# Design review of a minibinder against Cas2

The target was the bacterial CRISPR-associated endoribonuclease Cas2.

Target sequence: MTSEQKWNLVSYDVREPKRLRRVAKLLEGYGERVQYSLFRVRATAERLEKLRWELSELMAAEDDLLVIPLCDRCAAKVDDHSRGDRSDWSEPPASFEIL

Starting binder sequence: SPIEVVRDILMGAVKDDPTLSRYIAQLMPILEEMDEMLKRNPGMSNEEALRILEQKTKEFADRNRVSPVDTRAIRMYMLRGLLLLIYMLGRPQ

This is the structural model for those sequences.
């Protein structure tokens, strides 16, 4: 479903410092930093494709992008097994169910 | 546990690539070793842990004659697995 939001881990390896700052800045508009070059992004498939397009305009052929979609169960496990209240991965977005 | 969650996420990410699935499964003991190392050495920096994992992953790839394409892939997954582990363990950035 294109309207369904899911957590994604978005990671990059960017070789040039100016591009690195631009990529990080773009991702801050879409989600939250987890560690260094690892972000979490809650998005629909459409919003994720927009992000991929915008990243492709900033990144060079030598740079790397890795996107790992997380099912809701996997995201909930991150919360359940993390130390402290680091972030809320377990709460789903507002219900999308259609009666 | 954090390491079990990381394992499940990485294995899920590579589930449709039988070659990467086999390599990542064989590399999981290295991540488990890193988990123990971080717990035993609270003063170890995250940067040093990442460097150690990168070296161990490279040694695995060399020993197993992993293709250059697959070597790049396993490096990316393993380093990101460790970054997620570091986060889940509550270590400072």
């Amino acid at each position: 479903m294109t309207s369904e939001q899911k957590w994604n881990l978005v990671s990059y390896d960017v070789r040039e410092p100016k591009r690195l700052r631009r990529v990080a800045k773009l991702l801050e508009g879409y989600g939250e930093r987890v560690q260094y070059s690892l972000f979490r992004v809650r998005a629909t498939a459409e919003r994720l494709e927009k992000l991929r397009w915008e990243l492709s305009e900033l990144m060079a052929a030598e740079d790397d992008l890795l996107v790992i979609p997380l099912c809701d169960r996997c995201a909930a496990k991150v919360d359940d097994h993390s130390r402290g209240d680091r972030s809320d991965w377990s709460e789903p977005p507002a219900s999308f169910e259609i009666l | 546990s954090p390491i079990e969650v990381v394992r499940d996420i990485l294995m899920g990410a590579v589930k449709d690539d039988p070659t990467l699935s086999r390599y990542i499964a064989q590399l999981m003991p290295i991540l488990e070793e890193m988990d123990e190392m971080l717990k035993r050495n609270p003063g170890m920096s995250n940067e040093e842990a990442l460097r150690i994992l990168e070296q161990k992953t490279k040694e695995f790839a060399d020993r197993n004659r992993v293709s250059p394409v697959d070597t790049r892939a396993i490096r990316m997954y393993m380093l990101r697995g460790l970054l997620l582990l570091i986060y889940m363990l509550g270590r400072p950035q």

All structures and binding outcomes here were computed, not measured.

## Round 1: Leu83→Gln

Leu83, in binder helix 4, rested against target Gln35. Changing it to glutamine gave a predicted gain in binding over the starting design and was kept. Gln83 retained that contact and hydrogen-bonded to the backbone of target Tyr36, plausibly outweighing a bond lost between binder Arg80 and target Ser11.

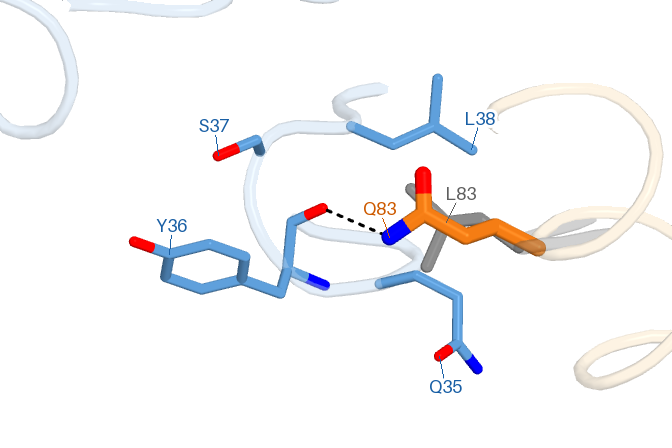
Leu83→Gln, with the old side chain gray, the new one orange, and target Gln35, Tyr36, Ser37 and Leu38 blue. The close-ups each come from a single predicted structure, whose polar contacts are dashed; the text follows the consensus of the predictions, so the two can differ.

## Round 2: Asp8→His

Asp8, in binder helix 1, grazed target Lys77. The histidine variant was predicted to bind less tightly than the best design so far and was dropped. His8 lay against target Cys74 instead, and losing a negative charge near the lysine may have been the cost.

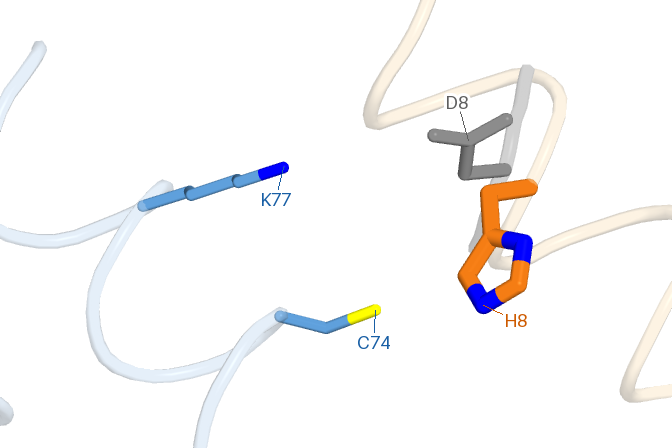
Asp8→His beside target Cys74 and Lys77.

## Round 3: Ser1→Lys

The binder's N-terminal Ser1 brushed target His81. With lysine, modelled engagement was comparable, and the change was not kept. The contact remained marginal, which probably explained the indifference.

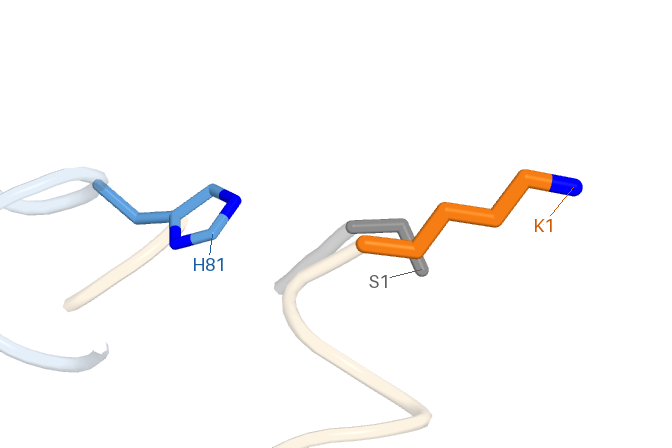
Ser1→Lys beside target His81.

## Round 4: Arg75→Asn

Arg75, in binder helix 4, formed a salt bridge with target Asp13. Introducing asparagine made no appreciable difference to predicted binding, and arginine stayed. Asn75 had no lasting target contact, suggesting that the bridge contributed little overall.

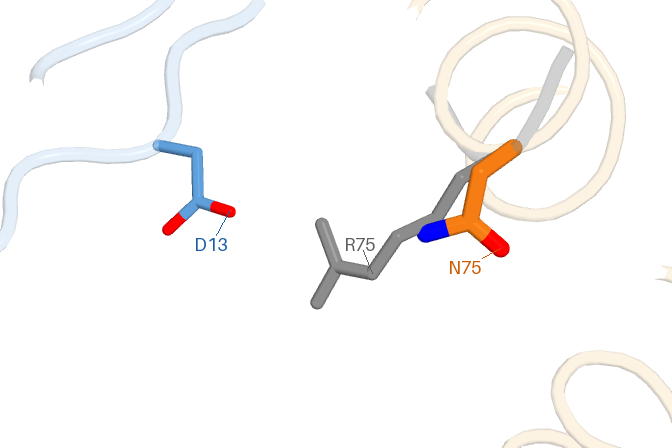
Arg75→Asn beside target Asp13.

## Round 5: Gln83→Thr

Binder Gln83 touched target Gln35 and bonded to the Tyr36 backbone. With threonine, expected binding was weaker than for the best design so far, so glutamine stayed. Thr83 met target Gln35 and Leu38 but lacked the backbone bond, perhaps being too short to reach.

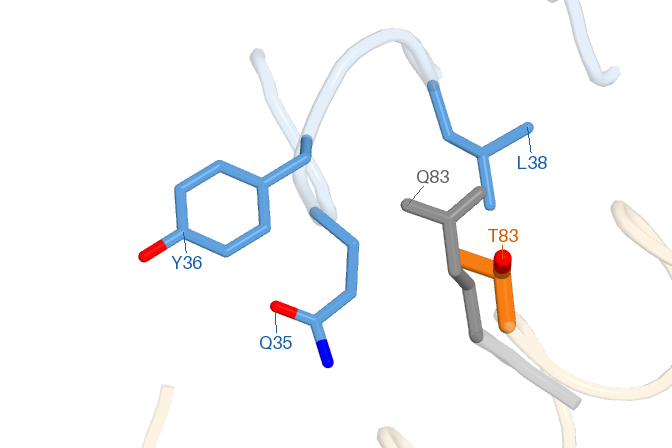
Gln83→Thr with target Gln35, Tyr36 and Leu38.

## Round 6: Pro2→Lys and Ala13→Gly

In binder helix 1, Pro2 sat against target His81 and Ala13 against target Ile68. The double variant showed better predicted binding, and both changes were carried forward. Lys2 still met His81, while Gly13 hardly reached Ile68. These contacts did not explain the gain, and neither change could be credited alone.

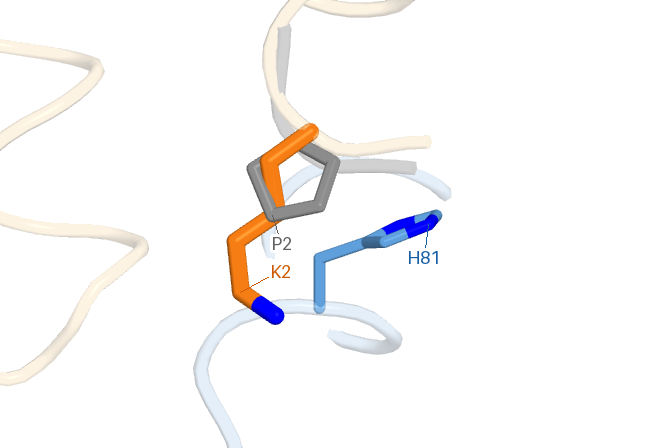
Pro2→Lys beside target His81.

## Round 7: Gln83→Leu

Binder Gln83, still contacting target Gln35 and the Tyr36 backbone, was returned to leucine. The result was a large predicted loss of binding, and the change was rejected. No reliable bound arrangement emerged, so blaming the missing hydrogen bond remained an inference from earlier rounds.

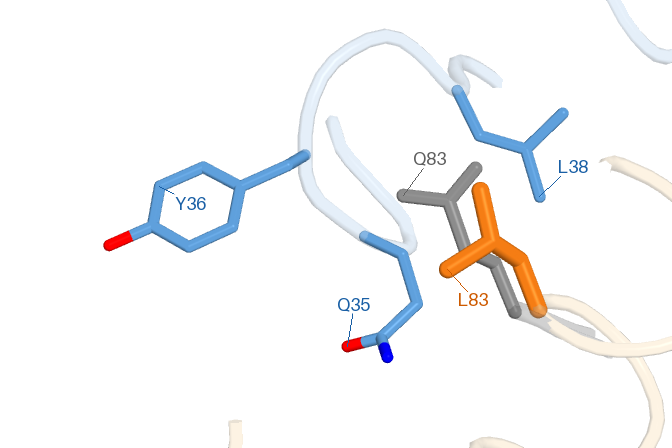
Gln83→Leu with target Gln35, Tyr36 and Leu38.

## Round 8: Leu10→Tyr and Arg72→Tyr

Leu10, in binder helix 1, skimmed target Ile68. Arg72, in helix 4, formed a salt bridge with target Asp64 and bonded to the Glu62 backbone, close to the like-charged Arg15. The variant was predicted to bind far less tightly and was discarded. Tyr10 met target Leu9 and Ile68, while Tyr72 hydrogen-bonded to target Asp13, Arg15 and Asp64. Losing the salt bridge may have hurt, but either change could have been responsible.

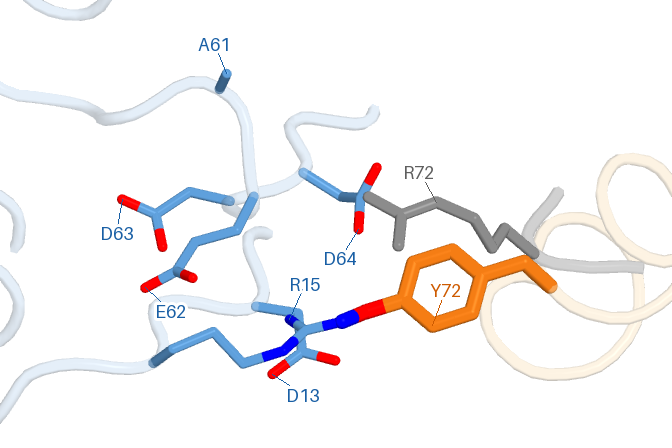
Arg72→Tyr with target Asp13, Arg15 and Ala61 through Asp64.

## Round 9: Arg80→Met

Arg80, in binder helix 4, touched target Ser11 and bonded to the Tyr12 backbone. Methionine improved modelled engagement over the best design so far and was kept. Met80 nestled among target Leu9, Ser11, Leu38, Leu66 and Ile68, a largely hydrophobic patch that probably suited a flexible nonpolar chain better than a charge. Binder Gln83 meanwhile lost its bond to target Tyr36.

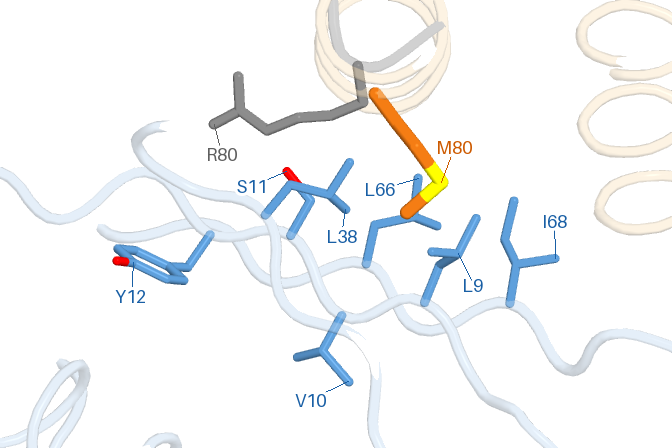
Arg80→Met with target Leu9, Ser11, Tyr12, Leu38, Leu66 and Ile68.

## Round 10: Gln83→Arg

Binder Gln83 now contacted target Gln35, Ser37 and Leu38, hydrogen-bonding to Ser37. Introducing arginine left predicted binding about the same, and glutamine stayed. Arg83 retained the Gln35 and Leu38 contacts and bonded to the target's Tyr36 backbone, apparently an even trade.

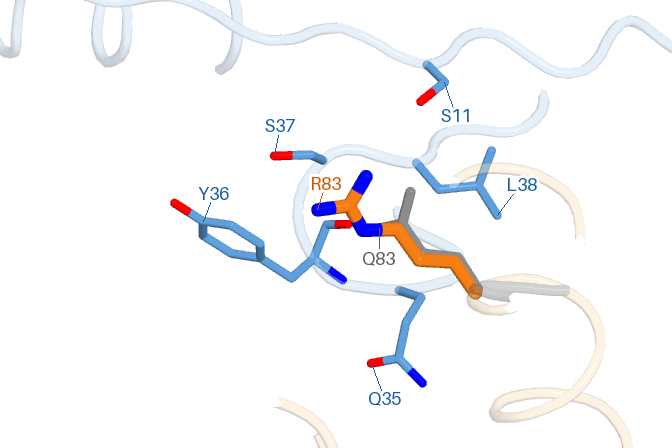
Gln83→Arg with target Ser11 and Gln35 through Leu38.

## Round 11: Gln93→Arg

The binder's C-terminal Gln93 lightly touched target Gln35. With arginine, expected binding was on par with the best design so far, and the change was set aside. Arg93 bonded to the backbone of target Arg33 and Val34, but ordering a loose terminus may have offset that benefit.

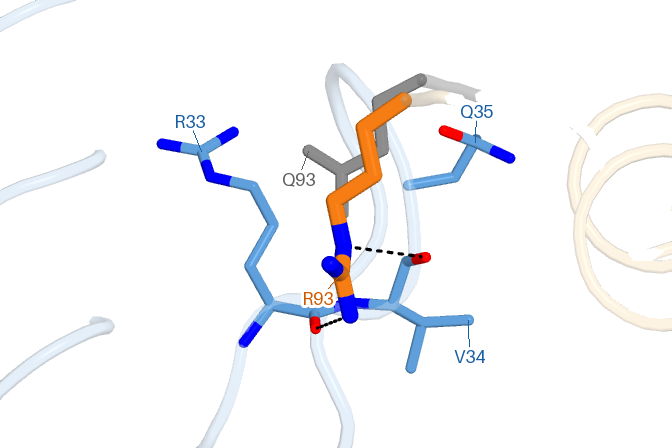
Gln93→Arg with target Arg33, Val34 and Gln35.

## Round 12: Tyr87→Ser

Tyr87, in binder helix 4, lay against target Val34, Gln35, Val78 and Trp89, hydrogen-bonding to the last. The serine variant showed essentially unchanged predicted binding and was not adopted. Ser87 only grazed target Val34 and Gln35, so the contacts left this tolerance unexplained.

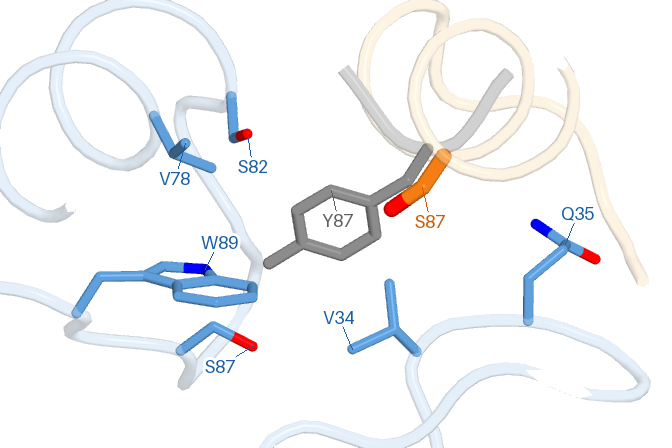
Tyr87→Ser with target Val34, Gln35, Val78 and Trp89.

## Round 13: Lys2→Pro and Gln83→Leu

Binder Lys2 bonded to the backbone of target His81, and binder Gln83 to target Ser37. Reverting both gave predicted parity with the best design so far, and neither was kept. Pro2 touched His81, and Leu83 met target Tyr36 and Leu38. The contrast with round 7 suggested that binder Met80 had made hydrogen bonding from position 83 dispensable.

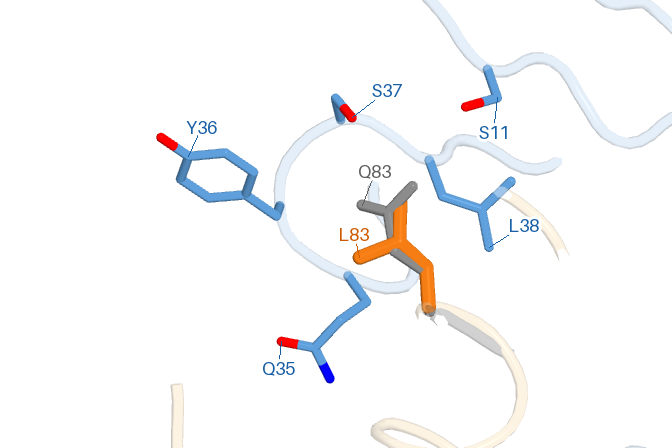
Gln83→Leu with target Ser11 and Gln35 through Leu38.

## Round 14: Lys2→Pro

Binder Lys2, which touched and bonded to target His81, was reverted separately. Taken alone, proline was predicted to bind about as tightly, and lysine stayed. Pro2 kept the contact without the bond, which therefore seemed unimportant in this design.

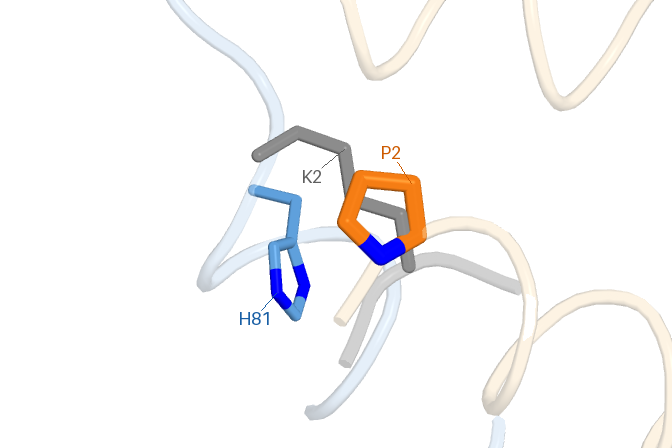
Lys2→Pro beside target His81.

## Round 15: Met76→Gln and Gln93→Glu

Met76, in binder helix 4, lay across target Ser11, Tyr12, Asp64, Leu65 and Leu66, while binder Gln93 brushed target Gln35. Modelled engagement was comparable with both changes, and neither was retained. Gln76 still met Asp64 and Leu66, perhaps because it resembles methionine in size and flexibility. Glu93 remained peripheral.

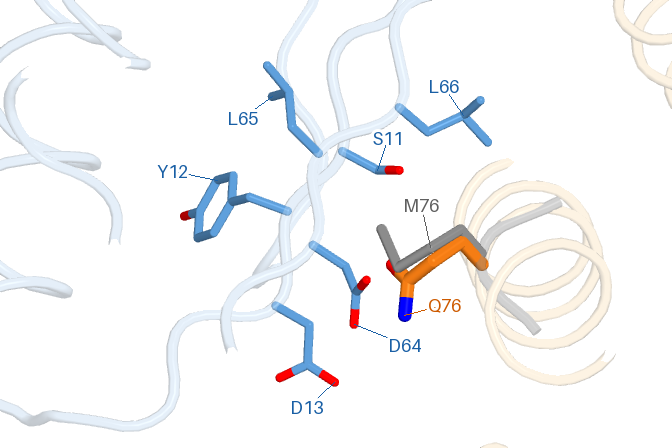
Met76→Gln with target Ser11 through Asp13 and Asp64 through Leu66.

## Round 16: Lys2→Pro and Met80→Arg

Binder Lys2 engaged target His81, and binder Met80 occupied the hydrophobic patch. Reverting both weakened predicted binding, and the pair was dropped. The binder shifted: Pro2 had no steady contact, and Arg80 returned to target Ser11 and Tyr12. Since proline alone had been neutral, losing methionine's packing was the likely cause.

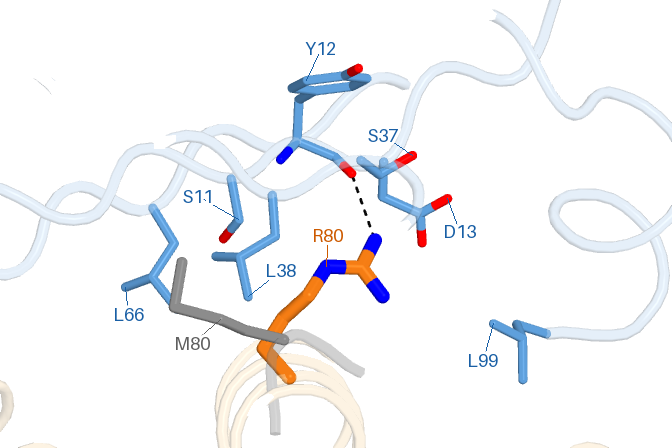
Met80→Arg with target Ser11, Tyr12, Leu38 and Leu66.

## Round 17: Met76→Trp

Binder Met76 spanned the target strands bearing Ser11 and Leu66. With tryptophan, expected binding was far weaker, so methionine stayed. Trp76 met target Tyr12 and Asp13 and bonded to Asp64, but no longer reached Ser11, Leu65 or Leu66. The rigid ring was probably too bulky to settle there.

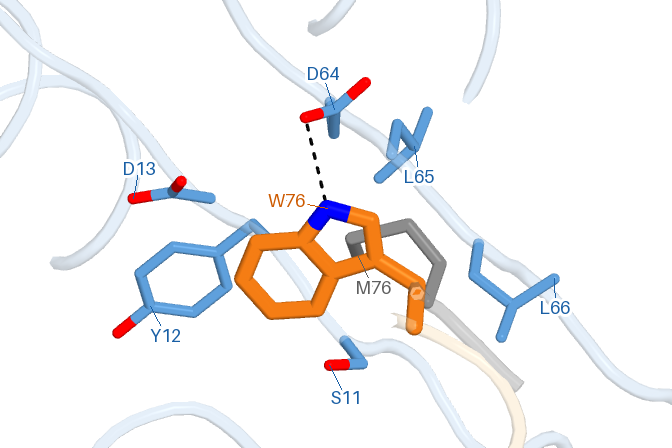
Met76→Trp with target Ser11 through Asp13 and Asp64 through Leu66.

## Round 18: Met80→Ile and Gln83→Val

Binder Met80 covered the hydrophobic patch, and binder Gln83 bonded to target Ser37. The double variant showed much poorer predicted binding and was rejected. Ile80 missed target Leu9 and Leu38, Val83 met target Gln35, Leu38 and Trp89, and the binder shifted, losing its bonds to target His81. Both β-branched residues may have fitted this helix poorly, but their effects were not separated.

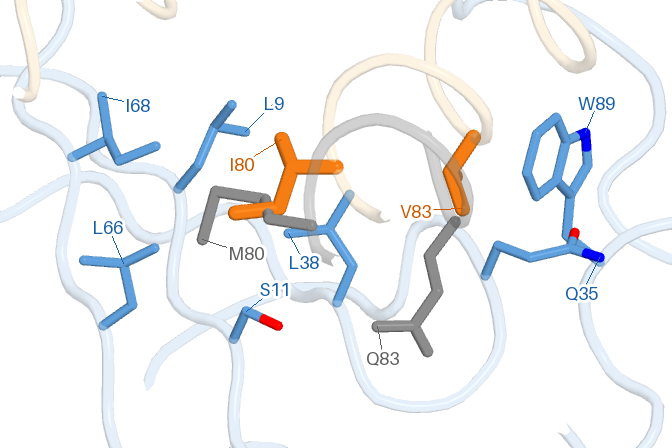
Met80→Ile and Gln83→Val with target Leu9, Ser11, Gln35, Leu38, Leu66, Ile68 and Trp89.

## The final design and what the predictions favored

The best design overall came from round 9, combining Pro2→Lys, Ala13→Gly, Arg80→Met and Leu83→Gln. It was predicted to bind far better than the start, with a confidently modelled interface.

Final binder sequence: SKIEVVRDILMGGVKDDPTLSRYIAQLMPILEEMDEMLKRNPGMSNEEALRILEQKTKEFADRNRVSPVDTRAIRMYMLMGLQLLIYMLGRPQ

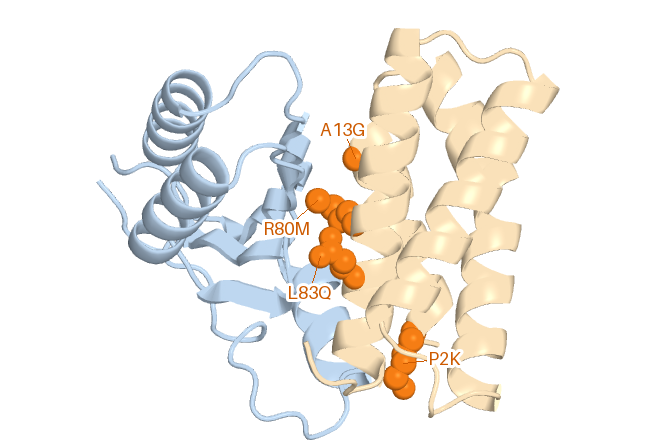
The final complex, with the target pale blue, the binder pale orange and side chains differing from the start as orange spheres.

Binder helix 4 carried most of the interface, while helix 1 met the target around Lys77 and His81. The predictions most clearly favored flexible, nonpolar methionine at binder position 80, against target Leu9, Leu38, Leu66 and Ile68. At binder position 83, glutamine beat leucine and threonine alongside Arg80, whereas arginine or leucine served about equally once Met80 was present. Position 76 accepted slender methionine or glutamine, and position 8 favored aspartate over histidine. Binder positions 1, 75, 87 and 93 tolerated the changes tried, as did position 2 alongside Met80.

The predictions disfavored tryptophan at binder position 76 and arginine at 80. They also argued against tyrosines at 10 and 72 and β-branched residues at 80 and 83, though those large losses were seen only with paired changes.